# Exploring an antibody interface with a DUF4325 protein

The target is a DUF4325 domain-containing protein from Methanosphaera sp. rholeuAM74.

Target sequence: MTIELKIVNYLDEYLISDKMAIALFNQIKNISDEKIIFDFTDVKHITPDFATQYVFIRENMAKNIEEINLTEEQKAIFMIAKIEL

Starting antibody Fv, numbered sequentially along each chain: VH: QVQLVQSGAEVKKPGASVKVSCKASGYTYIGRPFNWVRQAPGQGLEWMGWINPKYGETNYAQKVQGRVTMTADTSTSTAYMDLRSLRSDDTAVYYCARKVFYTIGGLWYFKIVWGQGTTVTVSS VL: DIVMTQTPLSLSVTPGQPASISCKSSQSLVDSRGDTPFYWYLQKPGQPPQLLIYEASLRASGVPDRFSGSGSGTDFTLKISRVEAEDVGIYYCMQSLQLPRTFGQGTKVEIK

Predicted structure:
Amino acid sequence: MTIELKIVNYLDEYLISDKMAIALFNQIKNISDEKIIFDFTDVKHITPDFATQYVFIRENMAKNIEEINLTEEQKAIFMIAKIEL
Amino acid sequence: QVQLVQSGAEVKKPGASVKVSCKASGYTYIGRPFNWVRQAPGQGLEWMGWINPKYGETNYAQKVQGRVTMTADTSTSTAYMDLRSLRSDDTAVYYCARKVFYTIGGLWYFKIVWGQGTTVTVSS
Amino acid sequence: DIVMTQTPLSLSVTPGQPASISCKSSQSLVDSRGDTPFYWYLQKPGQPPQLLIYEASLRASGVPDRFSGSGSGTDFTLKISRVEAEDVGIYYCMQSLQLPRTFGQGTKVEIK
Repeated sequence: MTIELKIVNYLDEYLISDKMAIALFNQIKNISDEKIIFDFTDVKHITPDFATQYVFIRENMAKNIEEINLTEEQKAIFMIAKIEL
Repeated sequence: QVQLVQSGAEVKKPGASVKVSCKASGYTYIGRPFNWVRQAPGQGLEWMGWINPKYGETNYAQKVQGRVTMTADTSTSTAYMDLRSLRSDDTAVYYCARKVFYTIGGLWYFKIVWGQGTTVTVSS
Repeated sequence: DIVMTQTPLSLSVTPGQPASISCKSSQSLVDSRGDTPFYWYLQKPGQPPQLLIYEASLRASGVPDRFSGSGSGTDFTLKISRVEAEDVGIYYCMQSLQLPRTFGQGTKVEIK
């Protein structure tokens, strides 16, 4: 089963801190669906601190997480958040 | 502007220990790892491990597992690499390295910042 | 561990001429999301390494466009379209798909 969740319904238009990424994943931890699609519609800003923590949590989860409606700038911040060394 | 400043050169005998420091300046986020990479004379680069200073989490390369301890002091933004039971093949320049984000015109960029290197010479 | 094999190990280039460096990994570097955590570094004489290319083909900030990376899976290439004096040094490929991070042996580029 797949569920789509709008990020701004759980957080804010401005995704600033690592603590916000932790809060997002805590809010959805009990969702039973196998796949979660995060919809980034109306997100205005994502910082490296949010993106770094988000990627870390996502990659250490058993659940399938996908992102939709990212701007090109937001795709870029998530890409550079994955870069190690 | 972010800089990584490492402690000075060390000369050690086999069996001794060395502790290299790496201080970050101009830096605000503590949750990004410090990586340690070494380079023996005339040789290539060898990754040794990393420490996440926020959580104290570490990962060490197998070759140095059991002889290395990486620590960090978040109040001083300083990472440490302690290598014990030194051997002559531990002679190398030791680098710390860290990803740093910055903004220009509201857009985010990154770079990998390297310390200047610390020469450790192990000889009898 | 993932083994990274560079060829050639040494390269002597006339200024203004192209250069090409190959790196082969012992296994595919494509991750579960389709990304390729593959990098090129340059270590100029007396300096720490500096990042040139990430994600196999993306130039790091401030890297001149005469540097280009290509390749996928296990076979990767760095090209310098017109070598300049400041390009002298040792070039390393690196992977971050798995721990430990591993580097190629290095390719020394010299001006002749």

All structures and binding effects here come from computation, not measurement.

## Round 1: VL Asp35→Trp

VL Asp35, in CDR-L1, forms a salt bridge with target Lys82. Is binding better with tryptophan, or not?

Prediction: Not. It's far worse, and the starting design stays. The complex cannot be modelled reliably, so new contacts are unknown. Lost charge pairing or added bulk may be responsible.

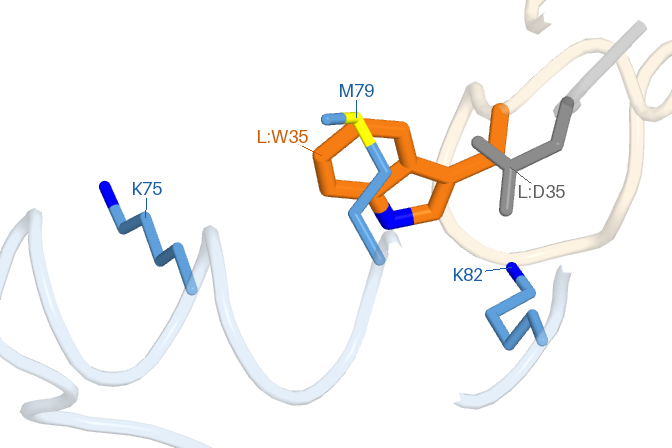
VL Asp35→Trp near target Lys75, Met79 and Lys82, with the old side chain gray, the new one orange and target residues blue. Here and below, any dashes link polar atoms that lie close in one sampled model; the text counts only contacts that most of the models share.

## Round 2: VH Phe101→Asn + Ile112→Arg

In CDR-H3, VH Phe101 rests against target Pro48, Ile77 and Ile80, while VH Ile112 grazes target Leu85. Is this pair affinity-enhancing, affinity-reducing or neutral?

Prediction: Strongly affinity-reducing, so it is dropped. No dependable structure emerges. Both changes put polar groups beside hydrophobic surfaces, a plausible cost, but their effects cannot be separated.

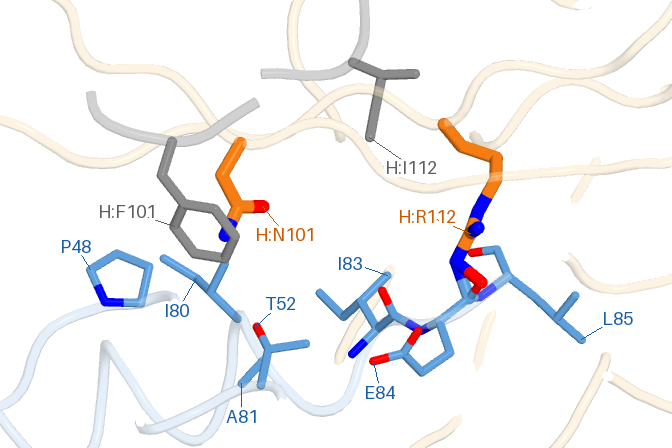
VH Phe101→Asn + Ile112→Arg near target Pro48, Ile80 and Leu85.

## Round 3: VH Ile30→Ser

VH Ile30, in CDR-H1, has no lasting contact with the target. Does serine represent an improvement?

Prediction: Yes, an improvement, and it is kept. Serine makes no lasting contact either. VH Phe101 gains target Ala81, while VH Tyr29 loses target Asp18 and Asp49. These shifts do not clearly explain the gain.

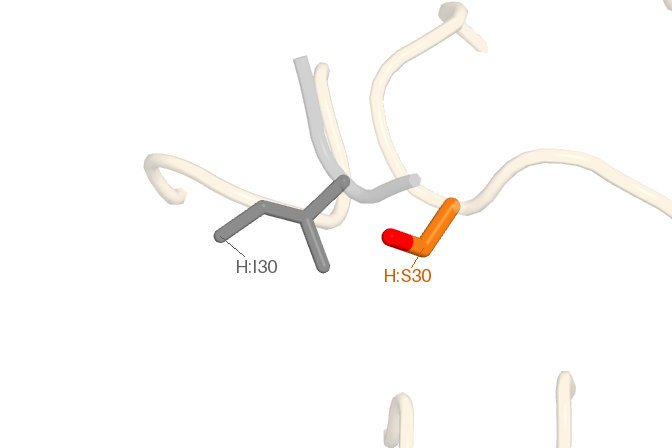
VH Ile30→Ser, with no target residue near enough to draw.

## Round 4: VH Phe110→Leu

VH Phe110, in CDR-H3, lies against target Ile80 and Ile83. What happens to binding with leucine?

Prediction: Binding decreases, so phenylalanine stays. Leucine reaches the same isoleucines, but VH Lys99 loses its hydrogen bond to the target's Ile80 backbone. The larger ring probably fills this space better and supports its neighbours.

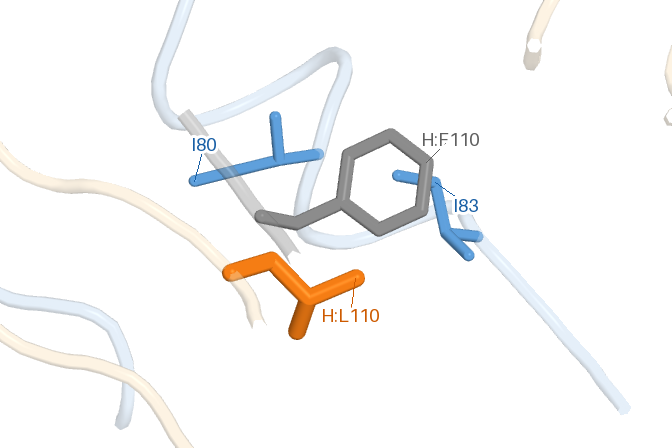
VH Phe110→Leu beside target Ile80 and Ile83.

## Round 5: VH Tyr109→Ser + VL Arg101→Leu

VH Tyr109, in CDR-H3, brushes target Ile80. VL Arg101, in CDR-L3, forms a salt bridge with target Glu84. Does this pair make the binder stick better?

Prediction: Yes, it improves binding, and both changes are kept. The serine still only brushes Ile80, while the leucine gives up the salt bridge and meets target Leu85. That hydrophobic contact may help, but neither change is tested alone.

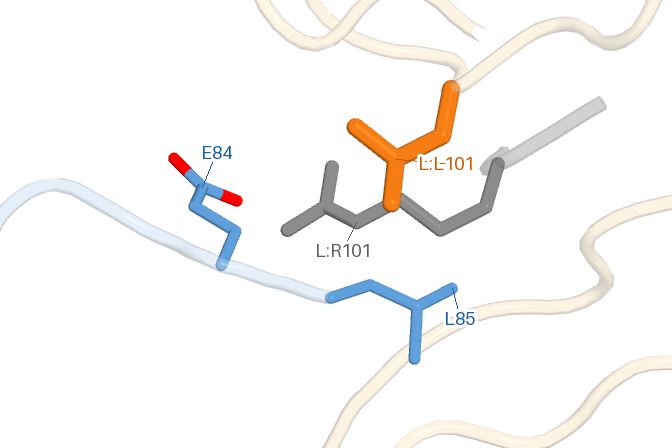
VL Arg101→Leu beside target Glu84 and Leu85.

## Round 6: VH Lys99→Tyr

VH Lys99, in CDR-H3, hydrogen-bonds to the backbone of target Ile80, Ala81 and Ile83. Is binding better with tyrosine, or not?

Prediction: Not. It's much worse, and lysine stays. Tyrosine touches both isoleucines but hydrogen-bonds only to Ile80. Backbone carbonyls at the end of this target helix likely favor a positive group that donates hydrogen bonds in several directions.

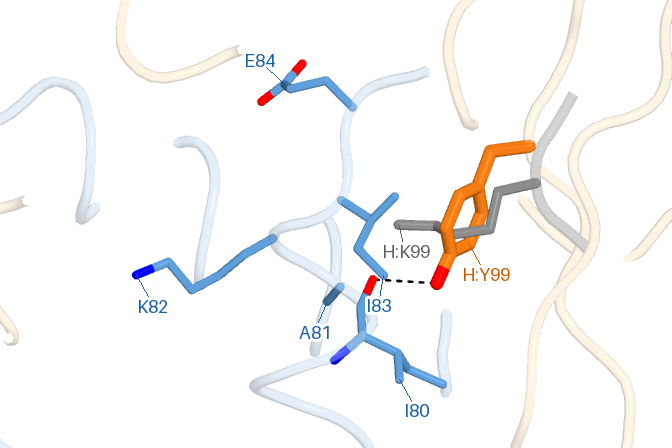
VH Lys99→Tyr near target Ile80, Ala81 and Ile83.

## Round 7: VL Tyr54→Asn

The framework residue VL Tyr54 leans on target Ile83. Does asparagine enhance affinity, reduce it or leave it alone?

Prediction: It reduces affinity sharply and is discarded. Asparagine loses touch with the target, and hydrogen bonds disappear from VH Lys99 to target Ala81 and from VL Tyr41 to target Leu85. The ring probably helps seat the target's tail.

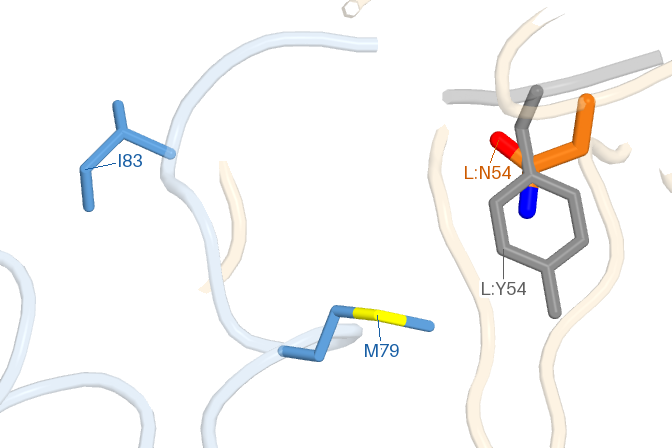
VL Tyr54→Asn near target Met79 and Ile83.

## Round 8: VH Glu57→Ile

VH Glu57, in CDR-H2, only skims target Phe56. Is isoleucine an improvement?

Prediction: No; binding is neither better nor worse, so glutamate stays. Isoleucine does settle against Phe56, a sensible hydrophobic match, but this contact seems to add little.

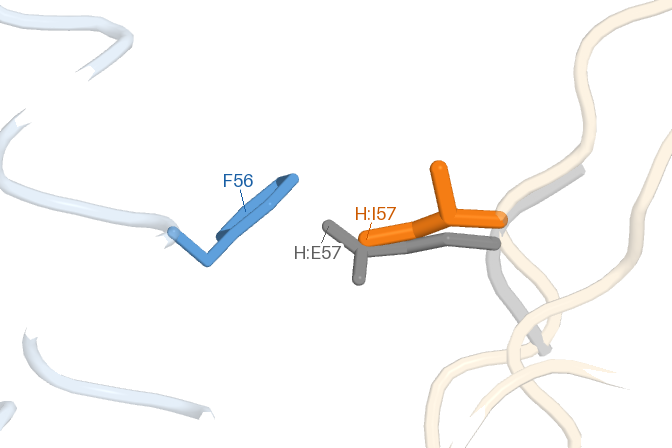
VH Glu57→Ile beside target Phe56.

## Round 9: VL Tyr39→His

VL Tyr39, in CDR-L1, sits against target Ile83. What does histidine do to binding?

Prediction: Binding stays put, and the change is not kept. Histidine preserves the Ile83 contact, suggesting that a smaller ring suffices. Elsewhere, VH Tyr29 gains a hydrogen bond to target Asp18 while VH Trp108 loses one to target Glu73.

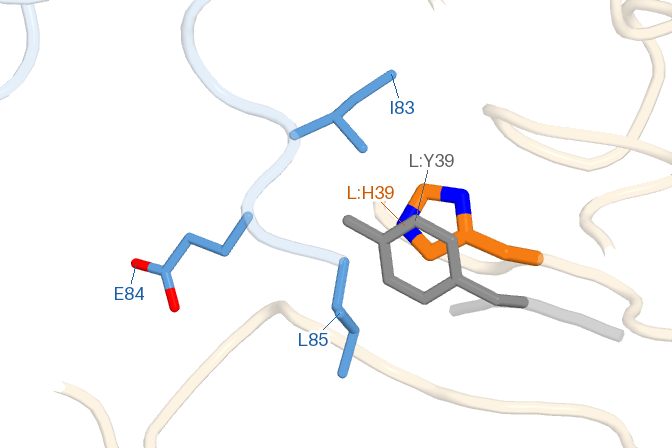
VL Tyr39→His near target Ile83, Glu84 and Leu85.

## Round 10: VH Lys99→Arg + VL Asp31→Ser

VH Lys99 bonds to the backbone of target Ile80, Ala81 and Ile83; VL Asp31, in CDR-L1, pairs with target Lys82. Does the binder hold on better after both changes?

Prediction: No, binding stays roughly where it was, and neither is kept. Arginine retains the Ala81 and Ile83 bonds and adds one to target Thr52, while serine loses the salt bridge. Arginine plausibly fills lysine's role, though a gain and a loss could be cancelling.

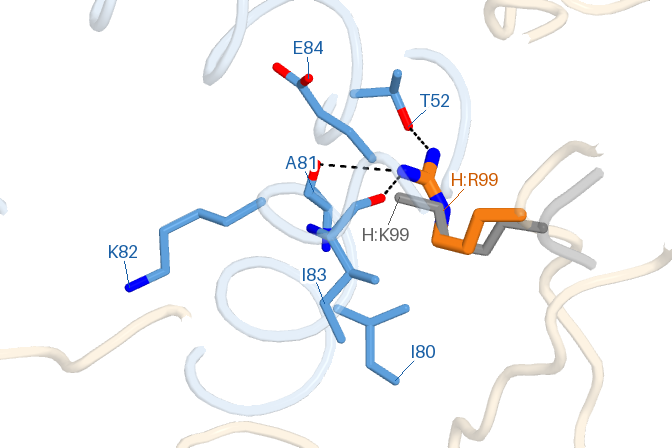
VH Lys99→Arg near target Thr52, Ile80, Ala81 and Ile83.

## Round 11: VH Pro33→Tyr

VH Pro33, in CDR-H1, makes no consistent target contact. Is binding better with tyrosine, or not?

Prediction: Better, yes, by a wide margin, and tyrosine is kept. It lies against target Glu84 and hydrogen-bonds to it through its own backbone, probably using the amide hydrogen that proline lacks. The loop also seems to resettle: VH Tyr29 gains target Thr47 and Pro48, and VH Arg32 bonds to target Gln53.

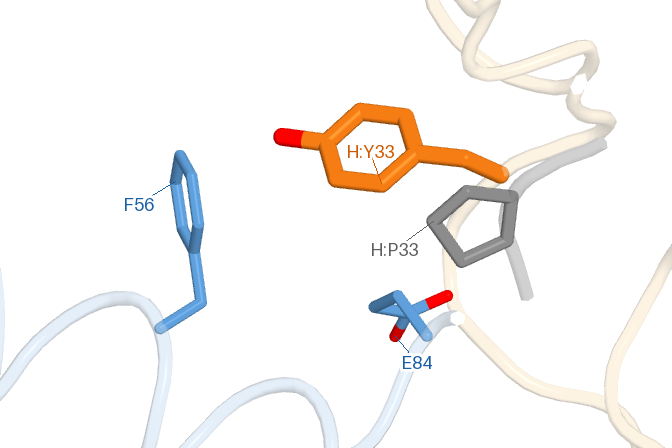
VH Pro33→Tyr near target Phe56 and Glu84.

## Round 12: VH Trp108→Val

VH Trp108, in CDR-H3, covers target Pro48 and Ile77. Is valine affinity-enhancing, affinity-reducing or neutral?

Prediction: Neutral, so tryptophan stays. Valine holds Ile77 but loses Pro48, and VH Leu107 slips away from target Glu73. The large ring appears dispensable here.

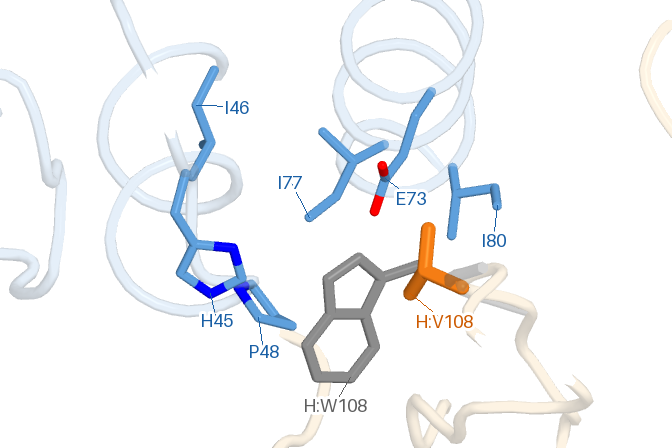
VH Trp108→Val near target Pro48, Glu73 and Ile77.

## Round 13: VH Arg32→Pro

VH Arg32, in CDR-H1, hydrogen-bonds to target Gln53, touches target Phe56 and bonds through its backbone to target Glu84. Does proline improve on it?

Prediction: No, a regression, so arginine stays. Proline touches only target Thr52, and VH Tyr33 also loses Glu84. Proline cannot donate hydrogen bonds and restricts the backbone, which likely disturbs this loop's fit.

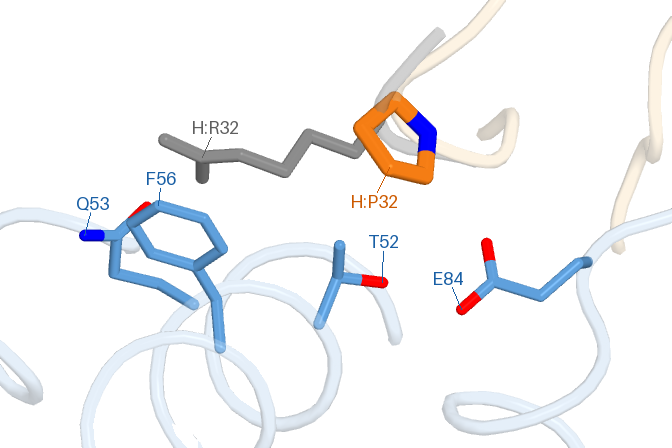
VH Arg32→Pro near target Thr52, Gln53, Phe56 and Glu84.

## Round 14: VH Phe101→Trp + VL Arg33→Lys

VH Phe101 contacts target Pro48, Ile80 and Ala81. VL Arg33, in CDR-L1, pairs with target Glu67 and bonds to the target's Ile65 backbone, close to the like charges of target Arg58 and Lys82. What happens when both change?

Prediction: Binding holds steady, and neither is kept. Tryptophan adds target Ile77, lysine retains the Glu67 and Ile65 interactions, and VH Lys99 loses its bond to Ala81. Each change preserves its residue's chemical character, which may explain the tie.

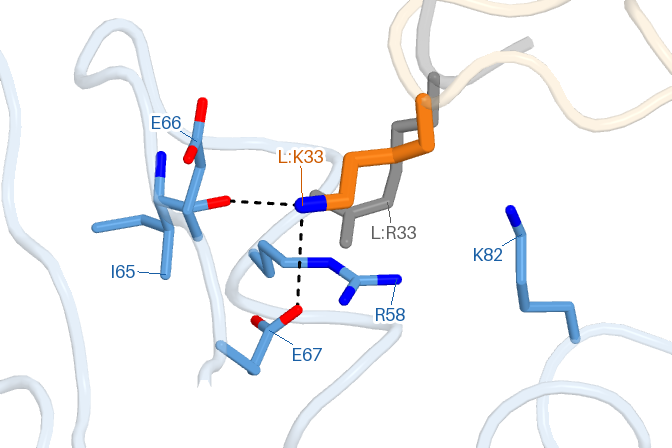
VL Arg33→Lys near target Arg58, Ile65, Glu67 and Lys82.

## Round 15: VH Gly106→Arg

VH Gly106, in CDR-H3, hardly reaches target Glu73. Does arginine make the binder stick better?

Prediction: No, binding is about the same, so glycine stays. Arginine forms a salt bridge with Glu73, but the cost of shedding water and immobilizing a long side chain may offset it.

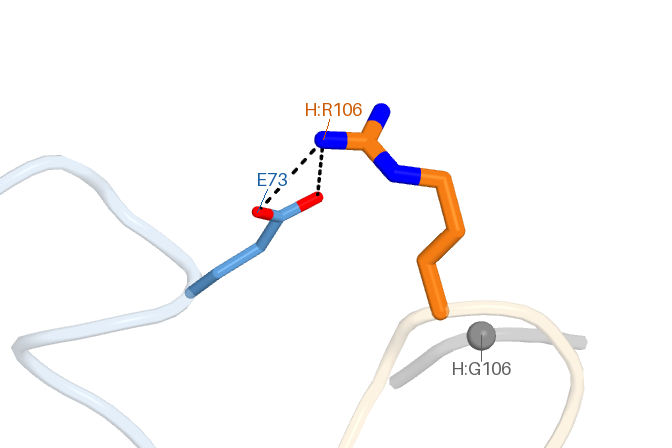
VH Gly106→Arg beside target Glu73.

## Round 16: VH Ser30→Gly

VH Ser30 makes glancing contact with target Thr52. Is binding better with glycine, or not?

Prediction: Not better; unchanged, and serine stays. Glycine has no persistent contact, VH Tyr33 loses its hydrogen bond to target Glu84, and VH Trp108 gains target Glu73. Perhaps the earlier gain at this position owed more to removing isoleucine than to adding serine.

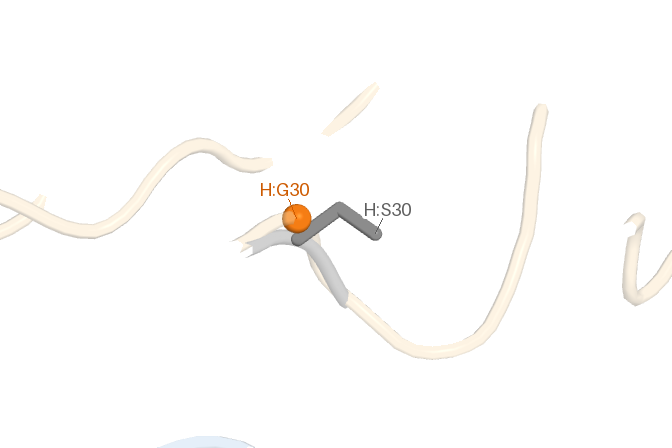
VH Ser30→Gly, with no target residue within drawing range.

## Round 17: VH Arg32→Tyr + Tyr33→Asp

VH Arg32 and Tyr33 both bond through their backbones to target Glu84, and the arginine also contacts target Gln53 and Phe56. Does this pair enhance affinity, reduce it or neither?

Prediction: It reduces affinity greatly and is dropped. The hydrogen bonds vanish, the new tyrosine touches only target Thr52, and aspartate puts a negative charge beside Glu84. Repulsion probably contributes, though either change could be costly.

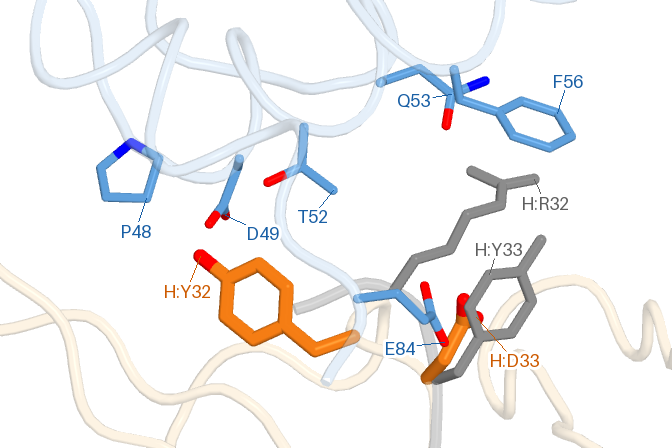
VH Arg32→Tyr + Tyr33→Asp near target Thr52, Gln53, Phe56 and Glu84.

## Round 18: VH Asn35→Trp

VH Asn35, in CDR-H1, hydrogen-bonds to the backbone of target Glu84 and touches target Leu85. Is tryptophan an improvement?

Prediction: No, a step back, so asparagine stays. Tryptophan touches both residues but loses the hydrogen bond, and VH Arg32 and Tyr33 lose theirs to Glu84. Its bulk likely displaces the target's tail.

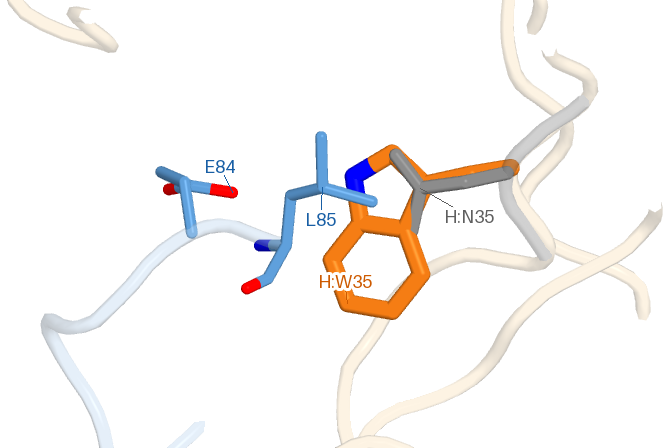
VH Asn35→Trp beside target Glu84 and Leu85.

## What this target wants from a binder

The best design overall carries VH Ile30→Ser + Pro33→Tyr + Tyr109→Ser + VL Arg101→Leu. It is predicted to bind far better than the start, with a confidently modelled interface.

Final sequence: VH: QVQLVQSGAEVKKPGASVKVSCKASGYTYSGRYFNWVRQAPGQGLEWMGWINPKYGETNYAQKVQGRVTMTADTSTSTAYMDLRSLRSDDTAVYYCARKVFYTIGGLWSFKIVWGQGTTVTVSS VL: DIVMTQTPLSLSVTPGQPASISCKSSQSLVDSRGDTPFYWYLQKPGQPPQLLIYEASLRASGVPDRFSGSGSGTDFTLKISRVEAEDVGIYYCMQSLQLPLTFGQGTKVEIK

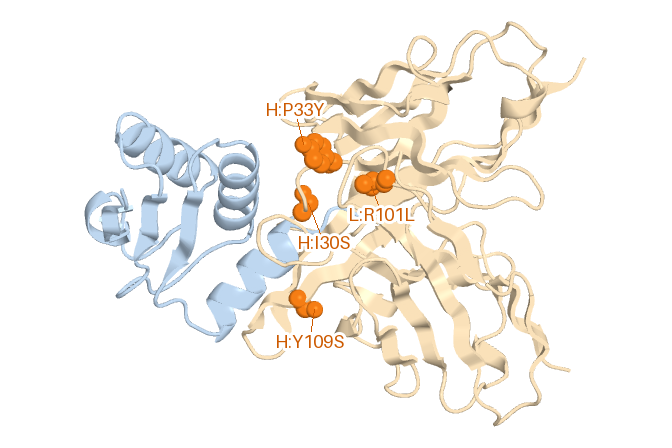
The final complex, with the target pale blue, the binder pale orange and side chains that differ from the start as orange spheres.

The predictions favor a close grip on the target's C-terminal stretch, Ile80 to Leu85. Aromatic rings at VH 110 and VL 54, and probably VH 101, suit the hydrophobic surface around target Ile80 and Ile83. The neighbouring target backbone favors a positive hydrogen-bond donor at VH 99: lysine, or possibly arginine.

Target Glu84 is best served by VH Arg32, Tyr33 and the compact Asn35, with a small residue nearby at VH 30. Target Leu85 sits among hydrophobic partners, including VH Ile112 and VL Leu101, while target Lys82 appears to suit aspartate at VL 35.

The predictions argue against proline at VH 32 or 33, tryptophan at VH 35 or VL 35, tyrosine at VH 99 and shrinking the rings at VH 110 or VL 54. Negative charge beside target Glu84 and polar replacements at VH 101 and 112 also look risky, though they are tested only in pairs. Extra contacts from VH 57 to target Phe56, or VH 106 to target Glu73, bring no predicted gain.